# Designing a minibinder against a Ruminococcus GNAT family acetyltransferase

The target was a GNAT family acetyltransferase from Ruminococcus.

Target sequence: MRKNPASEVYDIPQYTYFEFGNTFTGSYGKLSYKIIPGENFTVQIWHSRLCSELADIEEEQTYPMTEDGFHEMLRWLETKAPTGK

Starting binder sequence: SLAALEEVKGSKEFRQAKAQLQDALKQASSKEAKIEFIIRMLKRKVKRQPERVKVILAALISLEEEGFIEFSEEQRREVMEIIKELEN

Here is the predicted structure of the unmutated complex.
Amino acid sequence: MRKNPASEVYDIPQYTYFEFGNTFTGSYGKLSYKIIPGENFTVQIWHSRLCSELADIEEEQTYPMTEDGFHEMLRWLETKAPTGK
Amino acid sequence: SLAALEEVKGSKEFRQAKAQLQDALKQASSKEAKIEFIIRMLKRKVKRQPERVKVILAALISLEEEGFIEFSEEQRREVMEIIKELEN
């Protein structure tokens, strides 16, 4: 777990990590996700242990490449979190 | 301006940005593509976040001065345009 994750649910780096063009892939339970910076953020989710290149991407969303867009993206991703069990 | 860029080099924000930038460039499959990404990002931010742009641009130039990266002629021209925009 990183010291200062950007999400209360996910171990996701802060906005500045993405500002320099870094992608990030993570998981939470069976949920996998990938965050891709660019002109906009692209976030992809799937439910398998395959990497994103091999997985069937189940949902994809875009958000503005801004601090507000980043946090909006995180709120959306938090709605996808598995509820325990 | 170059004077504004020198001013930020003493800051914690500059040191943090430079370290993060260097790490991002080390991990990049193409340093040239990463530099272009960063330049494009700076162009988008320069009017709204000039202080953040100064910090990142100073870090990028510092890495070029150290020989860690080398700007193409096009990239150098774009960097100078951003400096000019910061003066306005």

All structures and binding effects described here were predicted by computation, and none was measured in an experiment.

## The packing around target F20

The first mutant carried F37→L in binder helix 3, where the phenylalanine lay against target F20, G21, P37 and G38. This variant showed reduced predicted binding, so the starting sequence remained the working design. No reliable bound structure emerged, perhaps because leucine could not cover the surface that the flat ring had.

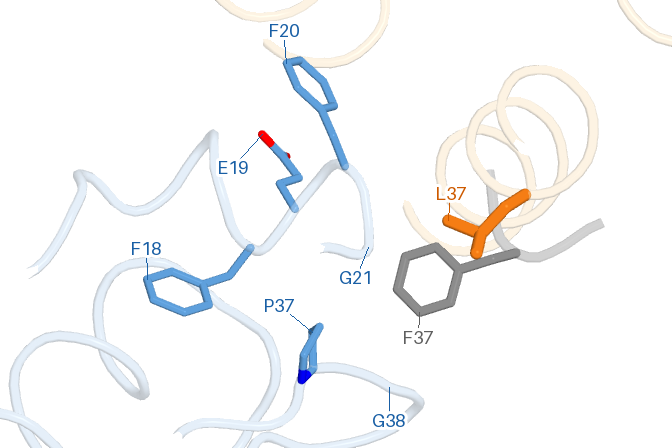
Binder F37→L, with the old side chain in gray, the new one in orange, and target residues including F20, G21, P37 and G38 in blue. Only one of the repeated predictions is pictured each time, with dashes for its possible hydrogen bonds; the description keeps to bonds found in a majority of the models.

K26→E + I56→T changed a helix 2 lysine with no steady target contact and a helix 4 isoleucine that touched target F20. With both in place, the binder was predicted to fall far short of the working design. Its placement was uncertain. Threonine may have made the surroundings of target F20 too polar, though the charge reversal could also have mattered.

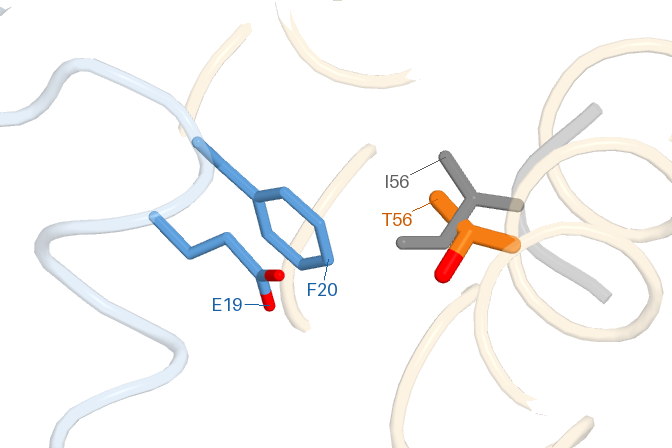
Binder I56→T beside target E19 and F20.

A24→G + F37→I + R40→E replaced an alanine that grazed target F20 and N22, the ring over target G21 and P37, and an arginine without a regular target partner. Predicted binding was much looser, with no dependable pose. Loss of the ring and glycine's tendency to loosen helices were both plausible causes.

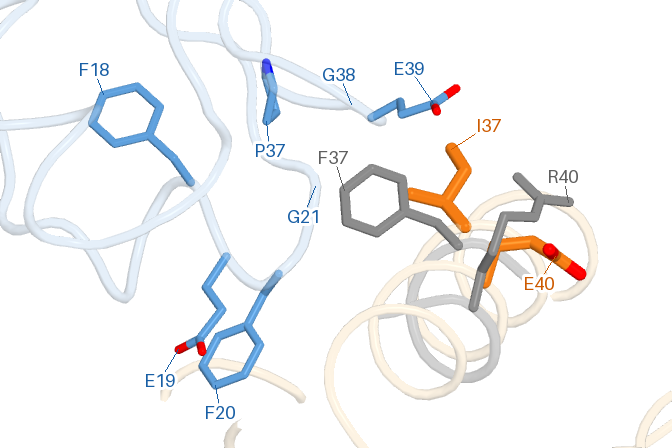
Binder F37→I + R40→E near target F20, G21, P37, G38 and E39.

## The polar contacts at target Y15, E19 and N22

In A17→L + M41→Y + K45→Q, the old alanine only brushed target F20, and the methionine rested on target E19 and F20. The lysine hydrogen-bonded to target Y15 and formed a salt bridge with E19. The variant showed improved predicted binding and became the working design.

Binder L17 now packed against target F20, Y41 hydrogen-bonded to target Y15 and E19 while touching E19 and M65, and Q45 bonded to the target M65 backbone. Elsewhere, binder A24 gained packing with target F20 and binder R52 a bond to target T16, while binder Q20 lost its packing and K34 its bond to target G21. Fuller packing and tyrosine's hydrogen bonds probably helped, but no single change could be credited.

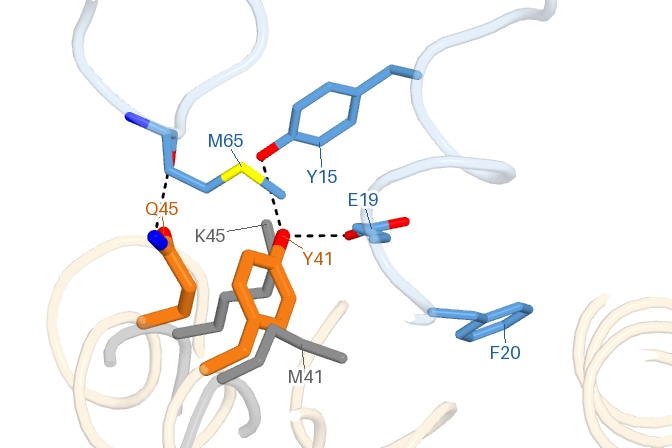
Binder M41→Y + K45→Q with target Y15, E19, F20 and M65.

A24→S + A59→V altered one alanine lying against target F20 and another, in helix 4, with no lasting target contact. With these changes, the binder outperformed the working design in the prediction, and both were kept. Binder S24 hydrogen-bonded to target N22, while V59 still had no steady partner. A small hydroxyl meeting an amide was a plausible benefit, although valine might have acted through the binder's fold.

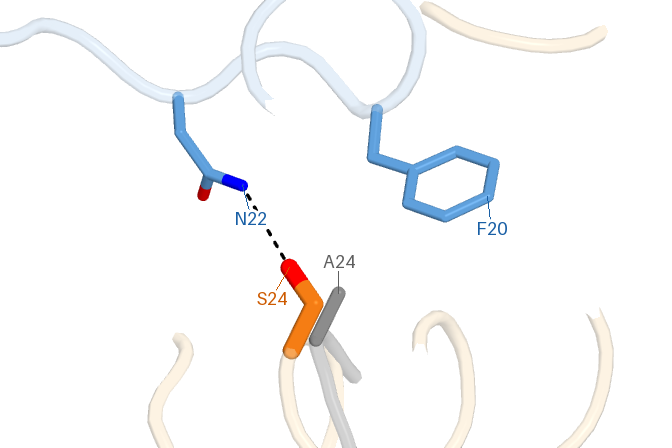
Binder A24→S beside target F20 and N22.

K34→L + R44→Y replaced two helix 3 residues. The lysine bonded to target N22 and the F20 backbone, and the arginine bonded to the target G38 backbone and leaned on E39. This mutant was predicted to bind far more loosely and could not be placed reliably. Lost hydrogen bonds to the target's loops were a likely cause.

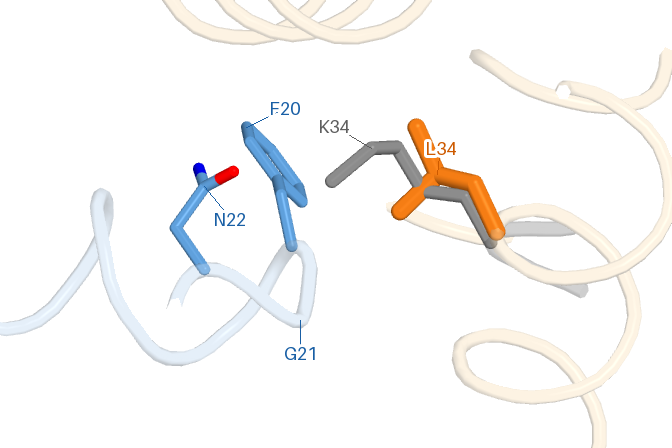
Binder K34→L near target F20, G21 and N22.

F37→W + R52→V enlarged the ring over target G21 and P37 and removed a helix 4 arginine that bonded to target T16 and paired with E19. The variant showed greatly reduced predicted binding and no trustworthy pose. Tryptophan may have been too bulky, and valine could not supply a salt bridge.

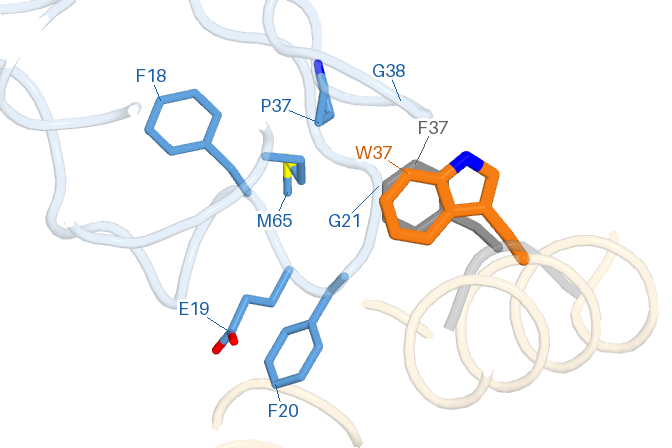
Binder F37→W among target F20, G21, P37, G38 and M65.

Q45→F + R52→Q changed the glutamine bonded to the target M65 backbone and the same arginine at target T16 and E19. With this pair in place, the binder was predicted to underperform the working design badly, and its position was unresolved. Both mutants lacking R52 had fared poorly, which suggested that its charge mattered, though neither isolated it.

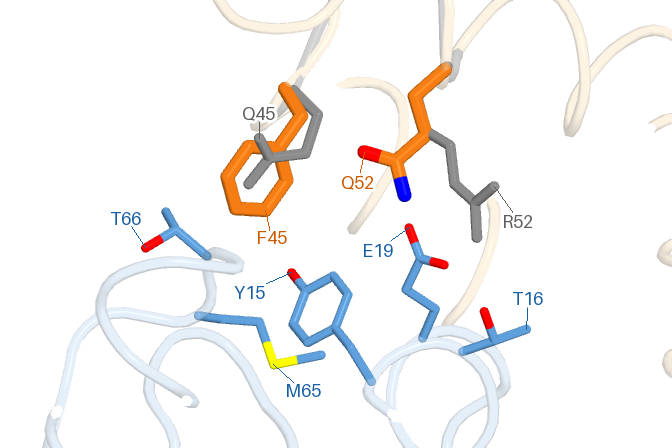
Binder Q45→F + R52→Q, overlaid on the earlier pose, near target Y15, T16, E19 and M65.

## Helices 2 and 3 against target F20 to N22

K34→H + F37→S + I38→S changed three neighbours of target F20: the lysine bonded to its backbone and two hydrophobic residues packed against it. Modelled binding was far weaker, without a credible bound arrangement. Two small polar serines probably left the target's ring poorly covered, and histidine may have lacked lysine's reach.

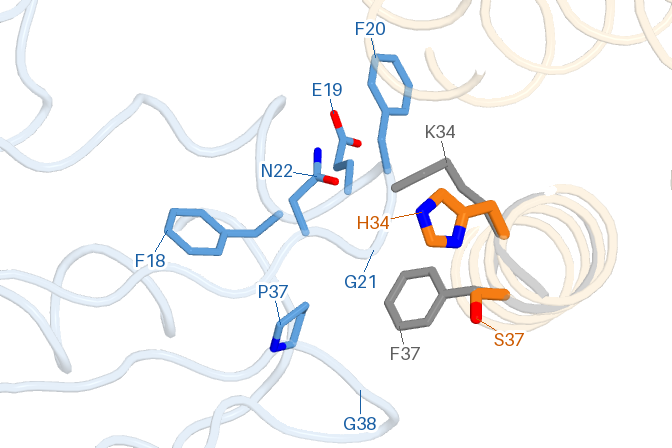
Binder K34→H + F37→S, overlaid on the earlier pose, with target F20, G21, N22 and P37.

L21→F + S24→L + F37→N replaced a leucine touching target F20, the serine bonded to target N22, and the ring spanning the two target loops. The variant showed sharply reduced predicted binding. Its contacts could not be assigned, but crowding from helix 2, a lost hydrogen bond and lost aromatic packing were all possible reasons.

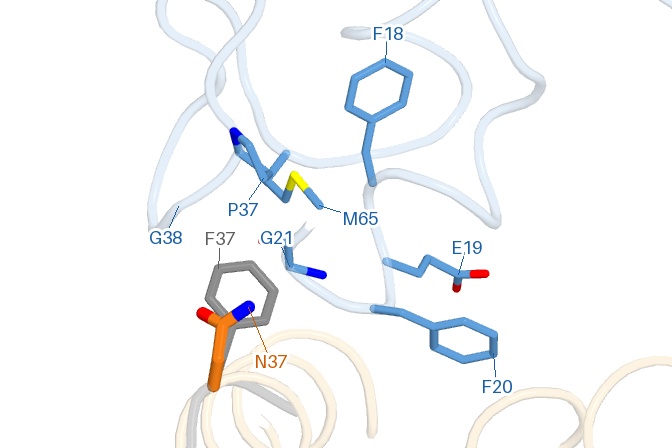
Binder F37→N, set on the earlier pose, near target F20, G21, P37 and G38.

L21→A + S24→T revisited the same helix 2 partners of target F20 and N22. With these in place, the binder underperformed the working design in the prediction. Both new residues touched target F20, and T24 kept the bond to target N22. Binder L17 and Q20 gained packing against target F20, while binder K34 moved its backbone bond from target F20 to G21. These contacts did not readily explain the decline, though alanine may have filled the space less well than leucine.

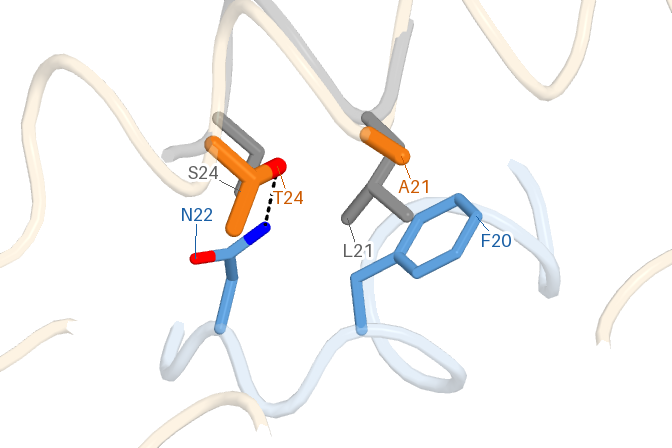
Binder L21→A + S24→T beside target F20 and N22.

## Helix 3 facing target E19, E39 and M65

Y41→F + R44→E changed the tyrosine bonded to target Y15 and E19 and the arginine at target G38 and E39. The predicted result was much looser binding, with no settled pose. Phenylalanine lacked the bonding hydroxyl, and glutamate may have been repelled by target E39.

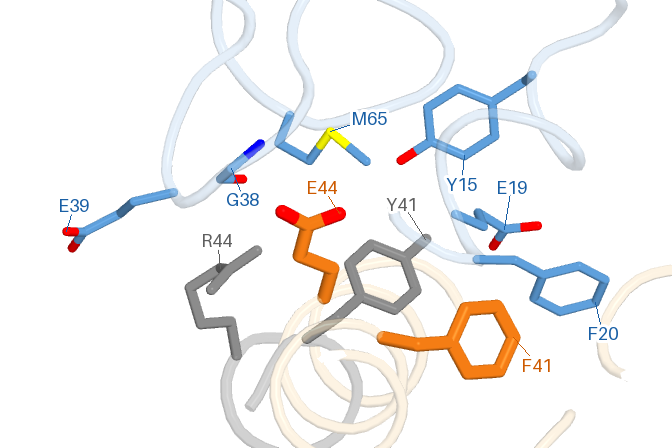
Binder Y41→F + R44→E, overlaid on the earlier pose, with target Y15, E19, G38 and E39.

Y41→F alone removed just the hydroxyl that bonded to target Y15 and E19. This variant showed greatly reduced predicted binding and could not be positioned with confidence. Because the ring was retained, the result pointed to the hydroxyl's hydrogen bonds as a major part of tyrosine's contribution.

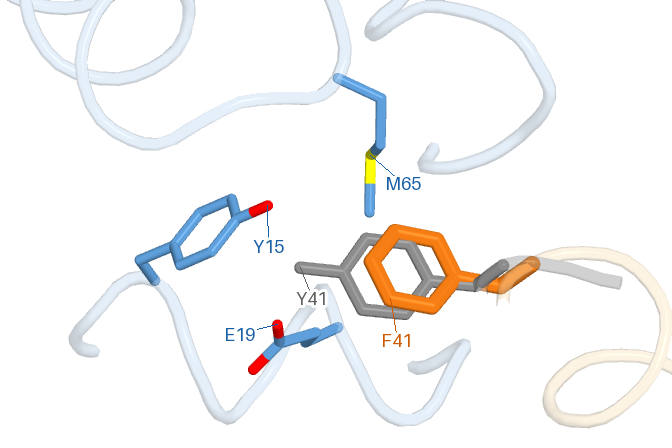
Binder Y41→F near target Y15, E19 and M65.

F37→Y + R44→Y + Q45→I altered the ring on target F20, G21, P37 and G38, along with the residues bonded to the target G38 and M65 backbones. With all three in place, the binder was predicted to trail the working design by a wide margin. Binder Y37 still touched target F20 and G21 and bonded to the G38 backbone, but no longer packed against P37. Binder Y44 only grazed target E39, I45 had no steady partner, and Y41 lost target M65. These losses apparently outweighed the gains, which included binder Q20 meeting target T16.

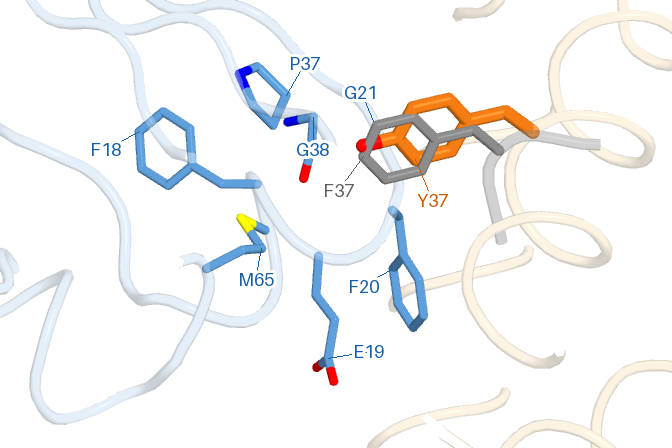
Binder F37→Y among target F20, G21, P37 and G38.

Q45→K restored the original lysine where glutamine bonded to the target M65 backbone. This mutant was predicted to bind more tightly and became the working design. Lysine made the same backbone bond, so the contacts alone did not explain the gain. Its positive charge or longer reach may have suited this site near target E19. The result also suggested that K45→Q had not driven the gain in the earlier triple mutant.

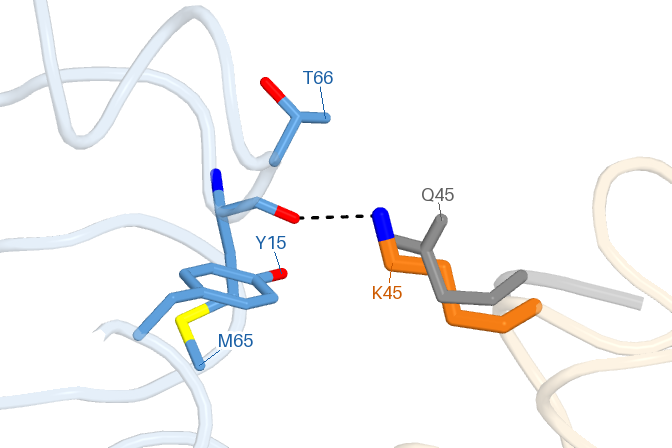
Binder Q45→K beside target Y15, M65 and T66.

## The target loops and their neighbours

S24→L + F37→L + R44→L replaced the serine bonded to target N22, the ring over target G21 and P37, and the arginine bonded to target G38. The variant showed much weaker predicted binding and no reliable placement. Leucine side chains could make neither hydrogen bond, which probably added to the cost already seen for F37→L alone.

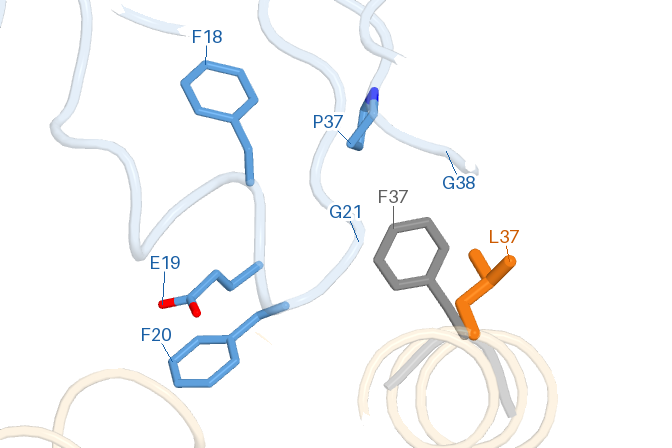
Binder F37→L, set on the earlier pose, with target F20, G21, P37 and G38.

In Q27→G + K34→Y + E51→F, only the old lysine had steady target contacts, with the F20 backbone and N22. With these changes, the binder was predicted to perform far below the working design, and its pose was uncertain. Loss of the lysine's bonds was a reasonable explanation, although the other changes might have disturbed the binder's helices.

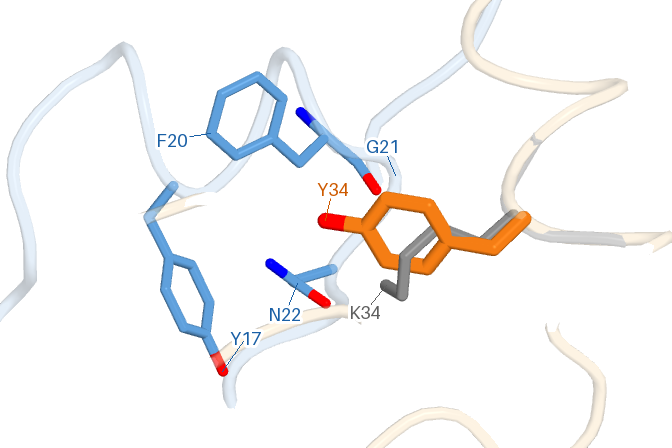
Binder K34→Y, overlaid on the earlier pose, near target Y17, F20, G21 and N22.

L21→T + F37→S put small polar residues in place of two hydrophobic ones that lay against target F20. Computed binding was far looser, and no clear bound structure emerged. As with the other polar changes here, the hydrophobic enclosure of that target ring had probably been weakened.

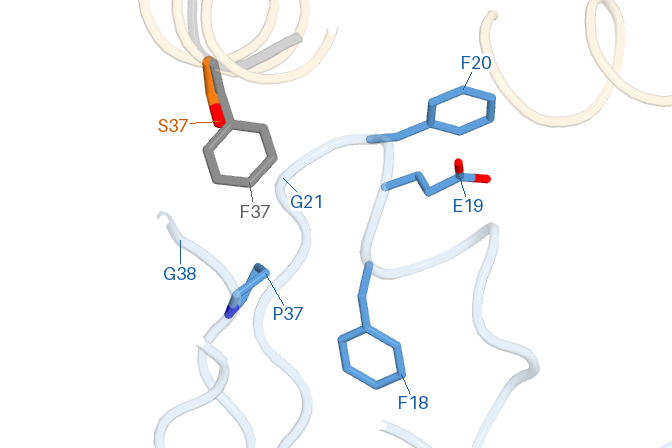
Binder F37→S, set on the earlier pose, beside target F20, G21, P37 and G38.

Q20→M + Y41→M + R44→K changed a glutamine that skimmed target T16 and F20, the tyrosine bonded to target Y15 and E19, and the arginine at target G38 and E39. The variant showed greatly reduced predicted binding. Binder M20 packed against target T16 and F20, but M41 kept only packing with target E19. Binder K44 and K45 formed salt bridges with target E39 and E19, respectively, in place of the backbone bonds at those positions. The new charge pairs and packing seemingly could not make up for the lost hydrogen bonds.

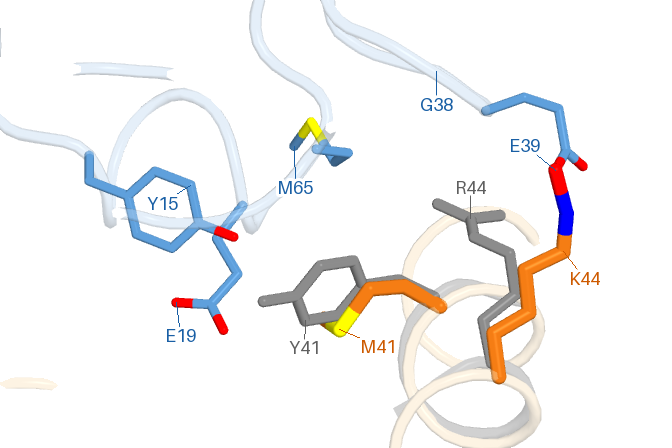
Binder Y41→M + R44→K with target Y15, E19, G38, E39 and M65.

## The interface as a whole

The best design carried A17→L + A24→S + M41→Y + A59→V, with position 45 back at lysine. It was predicted to bind far better than the starting design, and its interface was modelled with confidence.

Final binder sequence: SLAALEEVKGSKEFRQLKAQLQDSLKQASSKEAKIEFIIRYLKRKVKRQPERVKVILAVLISLEEEGFIEFSEEQRREVMEIIKELEN

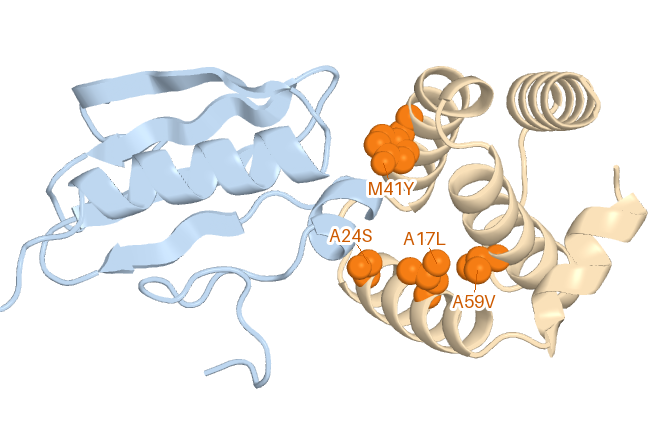
The final complex, with the target in pale blue, the binder in pale orange, and side chains that differ from the start as orange spheres.

The predictions favored a hydrophobic enclosure for target F20, built from binder L17, L21, F37 and I38. Phenylalanine at 37 also covered target G21, P37 and G38. Every mutant that replaced it fared worse, although only leucine was tested alone.

Around that core, they favored well-placed hydrogen bonds. The clearest case was binder Y41, whose hydroxyl met target Y15 and E19. A small serine at 24 met target N22, and long, positively charged side chains reached the target backbone: K34 to target F20, R44 to target G38 and K45 to target M65. Binder R52 engaged target T16 and E19.

The changes to avoid, by these predictions, were removing the hydroxyl at 41, trading the ring at 37 for leucine, and using glutamine rather than lysine at 45. Evidence from combined changes also argued against small or polar replacements for the hydrophobic residues around target F20, bulky residues at 24, and giving up the basic side chains at 34, 44 and 52.